# Editing a nanobody against a DUF3795 protein

The target is a DUF3795 domain-containing protein from Methanobacteriaceae.

Target sequence: MKMPEKIDNMMFAPCGMNCKLCIKHISKSNPCPGCLIDSPNKTKNALKCKIKKCLETKRVKYCGRCSEFPCKLMKKQDKNYKKRYNYSTLDNAKRITYTGINRIMLEDKLNWECPSCGGIISIQERVCSDCGLNKED

Starting nanobody, numbered sequentially along the chain: QVQLVESGGGLVQVGGSLRLSCVVSGSIPSRYLLGWYRQAPGKRREMVADINSLGETFYAGSVKGRFTISRDNAKKTSYLQMNNVKPEDTGVYYCRLLTFHSYWGQGTQVTVSS

In silico complex, binder last:
């Protein structure tokens, strides 16, 4: 999957995940459309997401704007993503309040676009989806 | 390799002005963010201002209207003009170039005195 010229702000999940960088989104088979897209093509895990259900109950659009931020659910997710992928969803969720989604998406395009072919490098695999280039930290 | 060298830090009085410079050496790709971060003692390094390869500028809310980022493409230099400085602007200011890789300068100290 090629990295777009501009990453759509709808790809920024309420929990701070950039769905454009998710391995399930760049999958060749039944790709996830993103957490904010209403589609039957979502994964079972996306449909059952506890963080998304919490936001619907509290009527809050993004976790970074929640009065209880950072909550236990967000801290648990962030700890897992940091450990496994060196990627902080908690930091991204907070940055929406002082950096803004547009700048976050520009930074992610620069950092995760393959310089060889323009493919997307996922945070989980750190490998270009098209040419197989490995991302070094 | 890419290297970043900051200059222009020092002591400045509250309400005063200071200009920081960051010279980039090495090859720069056509797409980038070039800008400034700051870190006060005991706090996280935070974004202050960025300019992209298209000339678009981005500012932290705490500095908007007081600080101005600019660049000189021929000199490969970014400038941070700091006006009407406040005590909370005290910290180490780092230049950052983000491409596919992230490059940082060594930092320059800015101290705002009353």
């Amino acid at each position: 999957m090629k990295m777009p010229e501009k990453i759509d702000n709808m790809m920024f999940a309420p929990c701070g995940m950039n769905c454009k960088l998710c391995i399930k989104h760049i999958s060749k088979s039944n790709p996830c459309p993103g957490c904010l897209i209403d589609s039957p093509n979502k994964t079972k895990n996306a449909l059952k997401c506890k963080i998304k259900k919490c936001l619907e109950t509290k009527r809050v659009k993004y976790c970074g704007r929640c009065s209880e931020f950072p909550c236990k659910l967000m801290k648990k997710q962030d700890k897992n993503y940091k450990k496994r992928y060196n990627y902080s969803t908690l930091d991204n969720a907070k940055r929406i309040t002082y950096t803004g989604i547009n700048r976050i998406m520009l930074e992610d395009k620069l950092n995760w676009e393959c310089p060889s072919c323009g493919g997307i490098i996922s945070i989980q695999e750190r490998v270009c989806s098209d040419c197989g280039l490995n991302k070094e930290d | 390799q890419v290297q970043l060298v900051e200059s222009g830090g020092g002591l400045v009085q509250v309400g005063g002005s200071l200009r920081l410079s960051c010279v980039v050496s090495g090859s720069i790709p056509s797409r980038y963010l070039l800008g400034w971060y700051r870190q006060a003692p005991g706090k996280r390094r935070e974004m202050v201002a960025d300019i992209n390869s298209l000339g678009e500028t981005f500012y932290a809310g705490s500095v908007k209207g007081r600080f101005t980022i600019s660049r000189d493409n021929a000199k490969k230099t970014s400038y941070l003009q700091m006006n009407n400085v406040k005590p909370e602007d005290t910290g180490v200011y780092y230049c950052r170039l983000l491409t596919f890789h992230s490059y940082w300068g060594q930092g320059t100290q800015v101290t705002v005195s009353s």

Every structure and binding change here is a computer prediction, not a measurement.

## 1. CDR1 and CDR3

Problem: How do p.Arg31Lys, p.Arg96Gly, p.Leu98Ser and p.Thr99Pro affect the starting nanobody?

Solution: Predicted binding is weaker, and the candidate cannot be placed reliably. Originally, binder Arg96 forms a salt bridge with target Glu107, while binder Leu98 rests against target Glu107 and Leu110. Glycine and serine probably cannot supply that charge and bulk.

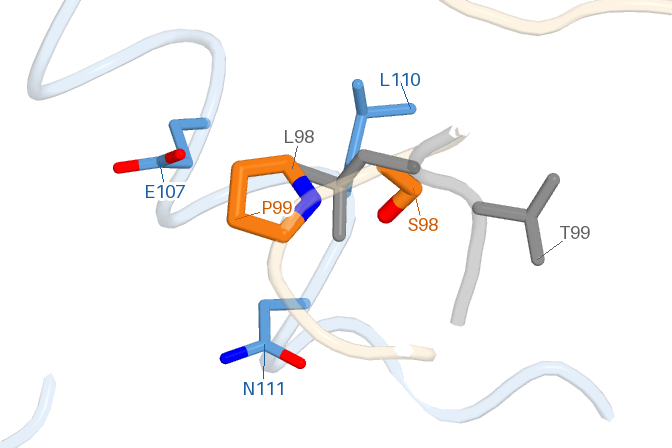
Edits p.Leu98Ser and p.Thr99Pro overlaid on the earlier pose near Glu107, Leu110 and Asn111, with old side chains gray, new ones orange and target residues blue. Here and below, any dashes link polar atoms that lie close in one sampled model; a bond that most other predictions lack is treated as absent in the text.

## 2. Positions 33 and 58

Problem: What happens with p.Leu33Asn and p.Phe58Ile?

Solution: The calculation disfavors the pair and finds no dependable pose. Binder Leu33 normally covers target Leu106, Glu107 and Leu110, and binder Phe58 meets target Arg103 and Leu106. Polar asparagine and smaller isoleucine may cover this leucine-rich helix less well.

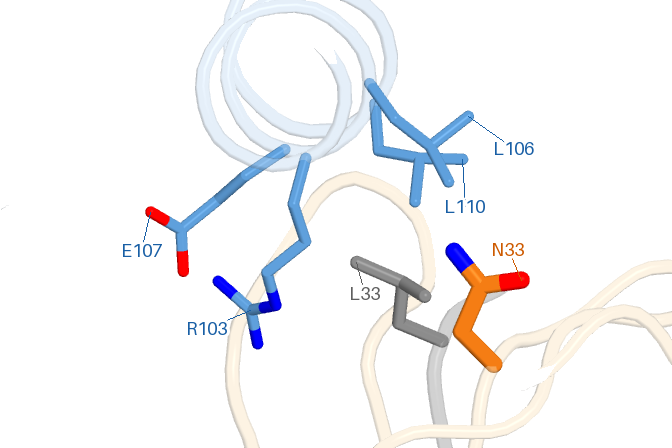
Edit p.Leu33Asn overlaid on the earlier pose near target Leu106, Glu107 and Leu110.

## 3. CDR1 and CDR3 again

Problem: How does a candidate with p.Tyr32Pro, p.Arg96Asp, p.Leu98Tyr and p.Phe100Met fare?

Solution: It is a poorer predicted binder, with an uncertain pose. Aspartate puts a negative charge where binder Arg96 paired with target Glu107. Methionine replaces binder Phe100, whose ring lay against target Glu113, Pro115, Ile121 and Lys135. Either could contribute.

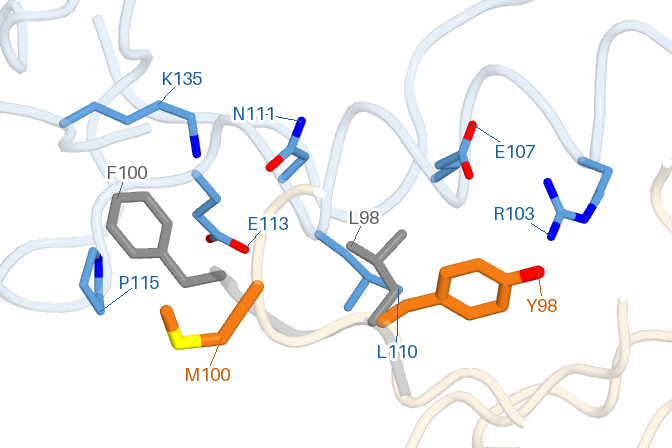
Edits p.Phe100Met and p.Leu98Tyr overlaid on the earlier pose near target Glu107, Leu110 and Pro115.

## 4. Two acidic side chains

Problem: What do p.Leu33Asp and p.Leu98Glu do?

Solution: Predicted binding weakens, and no reliable pose emerges. Both binder leucines contacted target Glu107 and Leu110. Acids here would plausibly repel the glutamate and be costly to bury against the leucine.

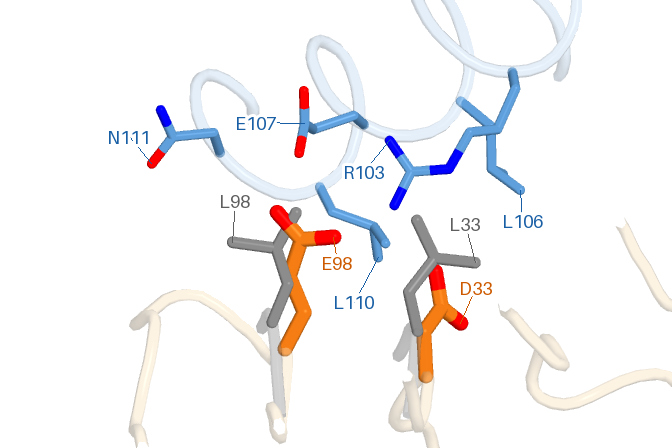
Edits p.Leu98Glu and p.Leu33Asp overlaid on the earlier pose near target Glu107 and Leu110.

## 5. All three CDRs

Problem: What follows from p.Arg31Lys, p.Tyr32Phe, p.Thr57Ile and p.Ser102Ala?

Solution: Predicted binding is stronger, making this the best design so far. Binder residue 31 loses both its salt bridge to target Glu5 and its proximity to like-charged Lys109. Binder residue 32 still just grazes target Leu110, while 57 and 102 make no consistent contact. Binder Arg44 trades a salt bridge with target Asp91 for packing against Tyr98. These mixed changes do not clearly explain the gain.

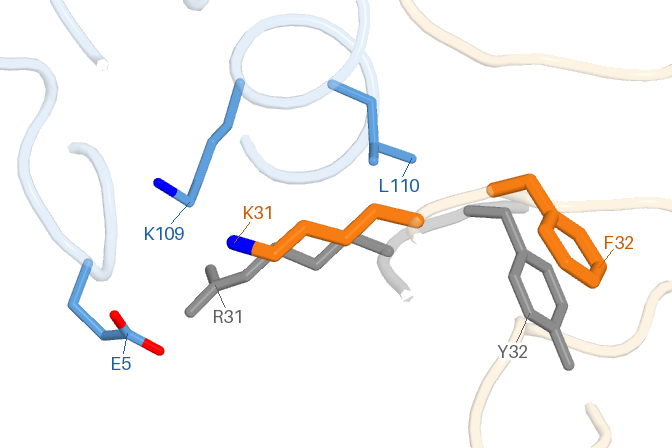
Edits p.Arg31Lys and p.Tyr32Phe with target Glu5, Lys109 and Leu110.

## 6. CDR2 and CDR3

Problem: How does the new design respond to p.Phe58Tyr, p.Arg96Ser and p.Phe100Tyr?

Solution: The calculation strongly disfavors the candidate and cannot settle on a pose. Serine cannot reproduce binder Arg96's salt bridge to target Glu107. Binder Tyr100 also brings a hydroxyl to a site lined by target Pro115, Ile121 and Leu133, which may suit it poorly.

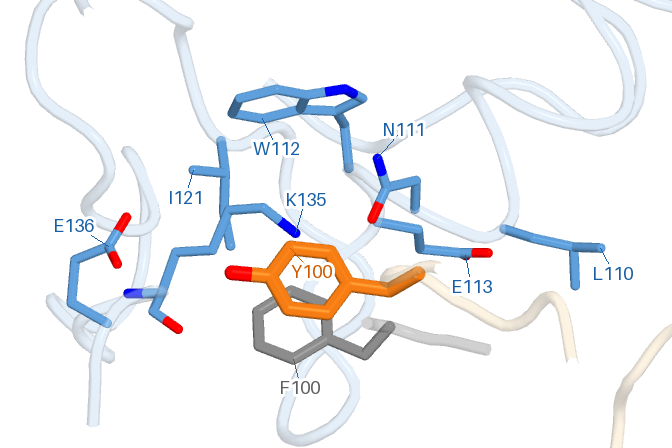
Edit p.Phe100Tyr overlaid on the earlier pose near target Glu113, Ile121 and Lys135.

## 7. Positions 33, 98 and 99

Problem: What is the effect of p.Leu33Tyr, p.Leu98Met and p.Thr99Asn?

Solution: Predicted binding is much weaker, with no trustworthy pose. Binder Thr99 only brushed the target, but binder Leu33 and Leu98 both pressed against target Leu110. Their replacements retain hydrophobic surface, so shape may matter too.

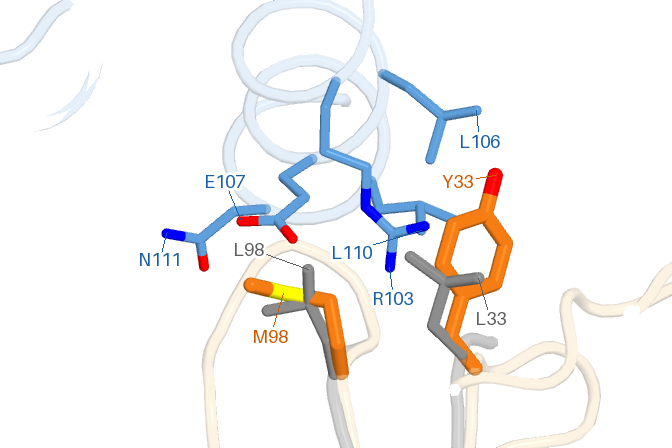
Edits p.Leu33Tyr and p.Leu98Met overlaid on the earlier pose near target Leu106, Glu107 and Leu110.

## 8. Positions 52, 57 and 102

Problem: What comes of p.Asn52Tyr together with the reversions p.Ile57Thr and p.Ala102Ser?

Solution: The calculation favors this candidate, now the best design so far. Binder Asn52 had no consistent contact, whereas Tyr52 reaches target Leu106. Binder Tyr37 and Met47 also engage target Arg103, though binder Phe100 loses a backbone hydrogen bond to target Lys135. Added hydrophobic packing is a plausible cause, but the reversions prevent assigning credit.

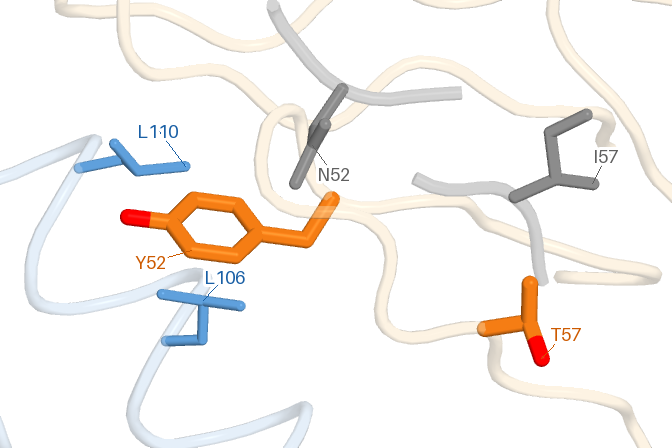
Edits p.Asn52Tyr and p.Ile57Thr with target Leu106 and Leu110.

## 9. Positions 33 and 100

Problem: How do p.Leu33Ser and p.Phe100Trp perform?

Solution: The result is a far poorer predicted binder with an unresolved pose. Serine probably exposes the target leucines that binder Leu33 covered. Tryptophan may not fit where binder Phe100 sat beside target Pro115 and Ile121.

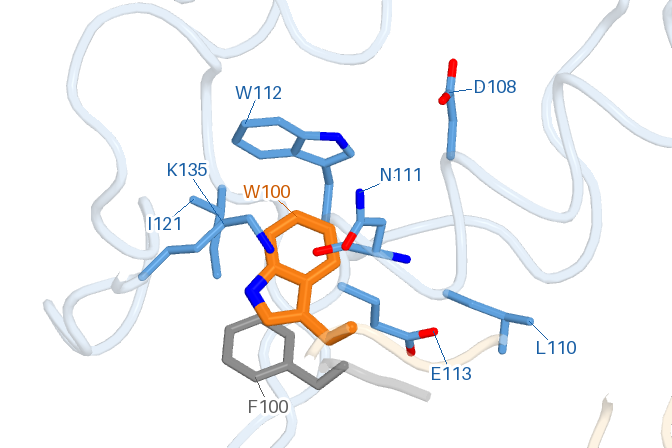
Edit p.Phe100Trp overlaid on the earlier pose near target Asn111, Glu113, Ile121 and Lys135.

## 10. Positions 50, 96 and 98

Problem: What happens with p.Asp50Trp, p.Arg96Lys and p.Leu98Met?

Solution: Predicted binding becomes much weaker, and the placement is unreliable. Tryptophan cannot form binder Asp50's salt bridge with target Arg103. Binder Lys96 keeps a positive charge, but may not match arginine's reach toward target Glu107.

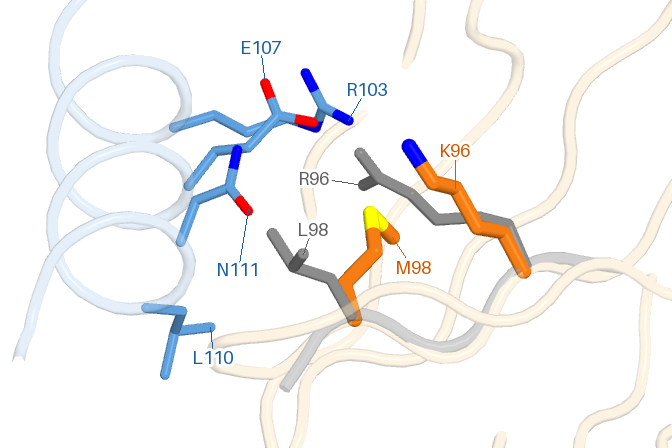
Edits p.Leu98Met and p.Arg96Lys overlaid on the earlier pose near target Arg103, Glu107 and Leu110.

## 11. Two neutral polar side chains

Problem: Where do p.Asp50Asn and p.Phe100Ser lead?

Solution: They are heavily disfavored by the calculation, which yields no convincing pose. Asparagine keeps binder Asp50's size but lacks the charge that paired with target Arg103. Serine removes the ring facing target Pro115 and Ile121. Two anchors are probably lost together.

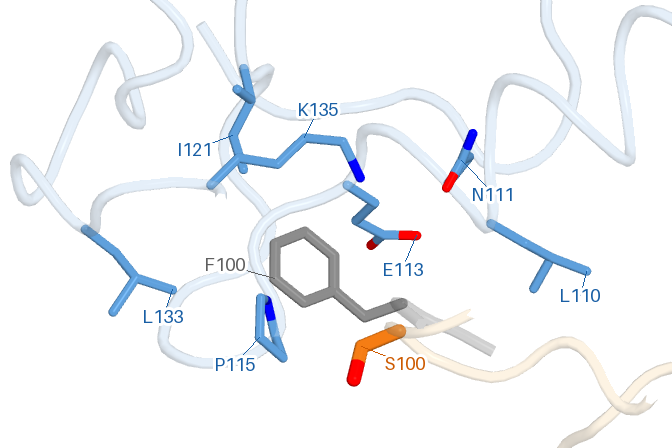
Edit p.Phe100Ser overlaid on the earlier pose near target Pro115, Ile121 and Lys135.

## 12. Positions 52 and 59

Problem: What do p.Tyr52Trp and p.Tyr59Leu change?

Solution: Predicted binding is about the same, so neither edit is kept. Binder Trp52 retains target Leu106 and adds Leu110, while binder residue 59 loses a glancing contact with target Tyr98. A larger ring seems to fit, without a net benefit in this pairing.

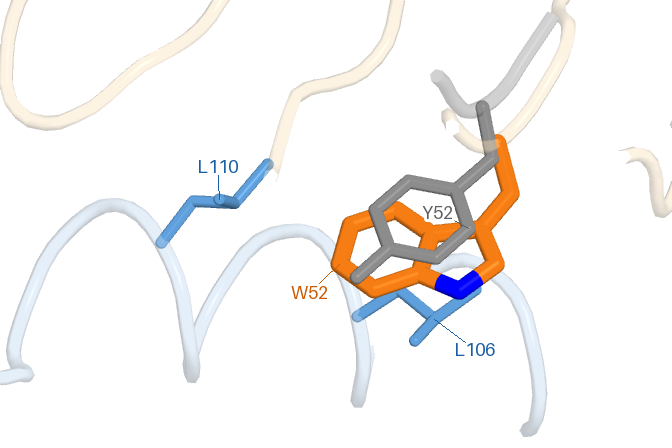
Edit p.Tyr52Trp with target Leu106 and Leu110.

## 13. Three aromatic positions

Problem: How do p.Phe32Asp, p.Tyr52His and p.Phe58Tyr compare with the best design so far?

Solution: They give a poorer predicted binder. Binder Asp32 still grazes target Leu110, and binder His52 still meets target Leu106. Binder Tyr58 keeps target Arg103 and Leu106 but loses Asn102, and binder Asp50 packs less against target Arg103. More polar side chains may suit this surface less well.

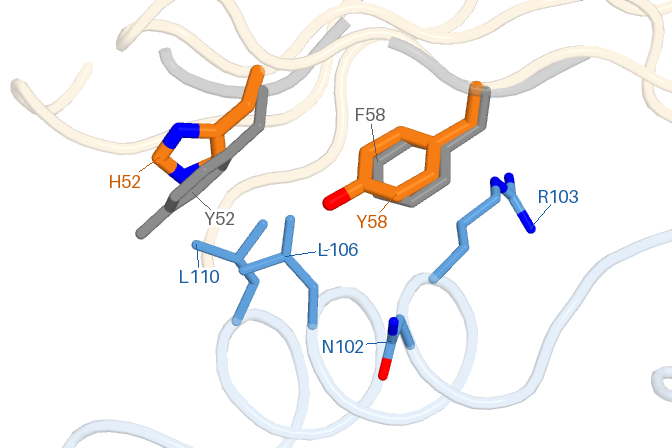
Edits p.Phe58Tyr and p.Tyr52His with target Asn102, Arg103, Leu106 and Leu110.

## 14. Neighbors in CDR1

Problem: What results from p.Phe32Leu and p.Leu33Met?

Solution: Predicted binding is far weaker, and the pose is uncertain. Binder Phe32 had little target contact, whereas binder Leu33 spanned target Leu106, Glu107 and Leu110. Flexible methionine may fit less snugly than branched leucine, though the edit at 32 could also disturb the loop.

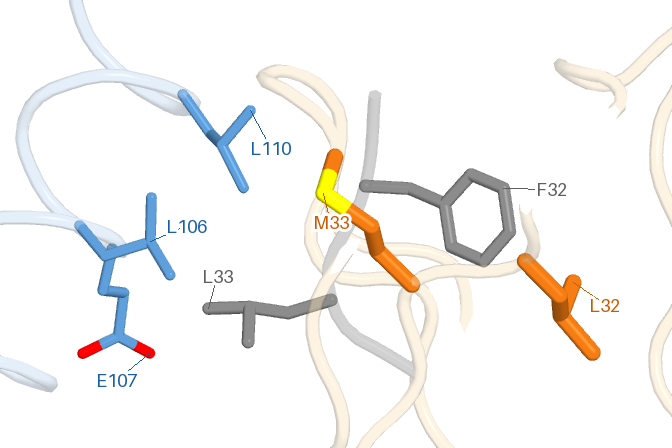
Edits p.Leu33Met and p.Phe32Leu overlaid on the earlier pose near target Leu106, Glu107 and Leu110.

## 15. The end of CDR3

Problem: How do p.His101Tyr and p.Ser102Ala fare?

Solution: Predicted binding strengthens, and this becomes the best design so far. Neither binder position consistently touches the target, before or after. The one new feature, binder Asp50 nearing like-charged target Glu107, does not explain the gain. An effect on loop shape is possible.

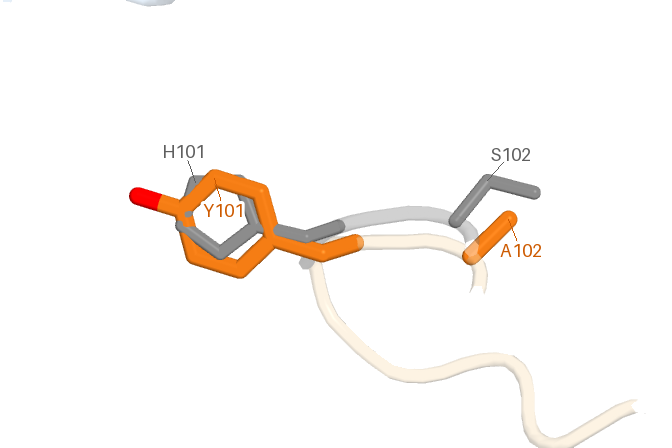
Edits p.His101Tyr and p.Ser102Ala, with no target residue close enough to draw.

## 16. Positions 33, 96 and 100

Problem: What is the effect of p.Leu33Phe, p.Arg96Gly and p.Phe100Arg?

Solution: The candidate is a much poorer predicted binder. Binder Phe33 keeps leucine's contacts and adds target Arg103, but binder Gly96 loses the salt bridge to target Glu107. Binder Arg100 retains only target Pro115, giving up Asn111, Glu113, Ile121 and Lys135. The CDR3 losses likely dominate.

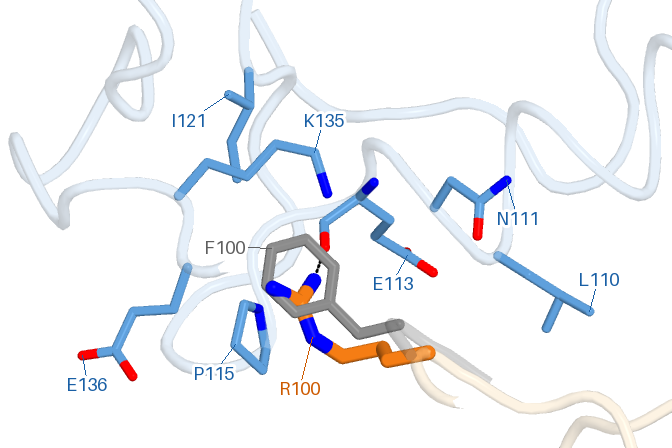
Edit p.Phe100Arg with target Asn111, Glu113, Pro115, Ile121 and Lys135.

## 17. Along CDR2

Problem: What do p.Leu54Asp, p.Glu56Lys and p.Phe58Asn do?

Solution: The calculation strongly disfavors them. Binder residues 54 and 56 lose light contacts, and binder Asn58 keeps target Arg103 but loses Asn102 and Leu106. Binder Tyr37 and Met47 also release target Arg103. New backbone hydrogen bonds from binder Phe100 apparently cannot compensate.

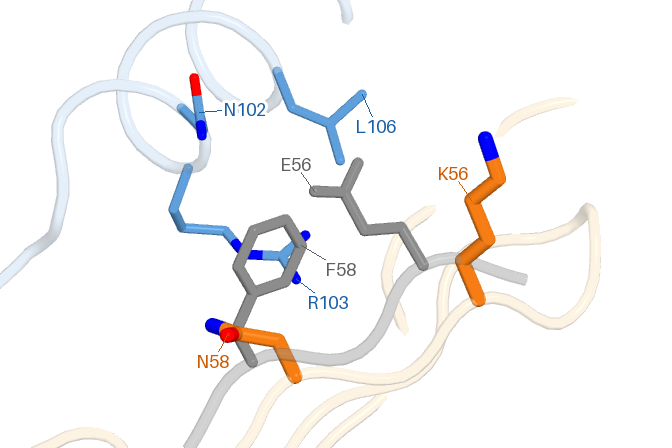
Edits p.Phe58Asn and p.Glu56Lys with target Asn102, Arg103 and Leu106.

## 18. Moving a hydroxyl

Problem: What happens with p.Phe32Tyr and p.Tyr52Phe?

Solution: Predicted binding is weaker. Binder residue 32 still skims target Leu110, and binder residue 52 still rests on target Leu106, so the contacts leave the difference unexplained.

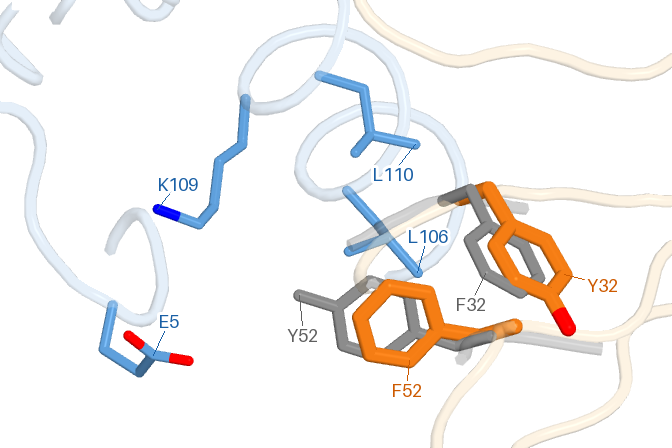
Edits p.Tyr52Phe and p.Phe32Tyr with target Glu5, Leu106, Lys109 and Leu110.

## The final design

Candidate 15 is the overall best, with a confidently modelled interface and much stronger predicted binding than the start. It carries p.Arg31Lys, p.Tyr32Phe, p.Asn52Tyr, p.His101Tyr and p.Ser102Ala. In its model, binder Lys31 does form the salt bridge with target Glu5.

Final sequence: QVQLVESGGGLVQVGGSLRLSCVVSGSIPSKFLLGWYRQAPGKRREMVADIYSLGETFYAGSVKGRFTISRDNAKKTSYLQMNNVKPEDTGVYYCRLLTFYAYWGQGTQVTVSS

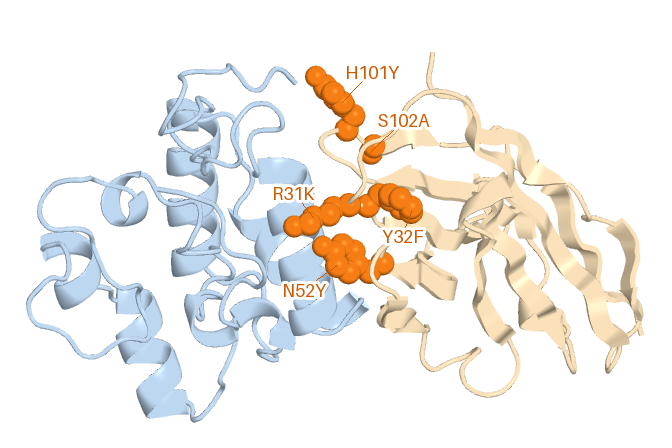
The final complex, with the target pale blue, the binder pale orange and side chains that differ from the start as orange spheres.

## What this target wants

The predictions favor hydrophobic cover for the target helix bearing Leu106 and Leu110: leucines at binder positions 33 and 98, phenylalanine at 58, and tyrosine or possibly tryptophan at 52. They also favor two charge pairs, binder Asp50 with target Arg103 and binder Arg96 with target Glu107. Binder Tyr37 and Met47 support the Arg103 contact, while binder Phe100 reaches the target loops around Pro115, Ile121 and Lys135.

The calculation disfavors candidates that remove those charges, put polar residues on the leucine patch or replace binder Phe100. Even conservative swaps at binder positions 33, 58, 96, 98 and 100 appear only in poorer predicted binders, although every edit comes with others, leaving individual effects uncertain. The predicted gains come from keeping this core and editing around it.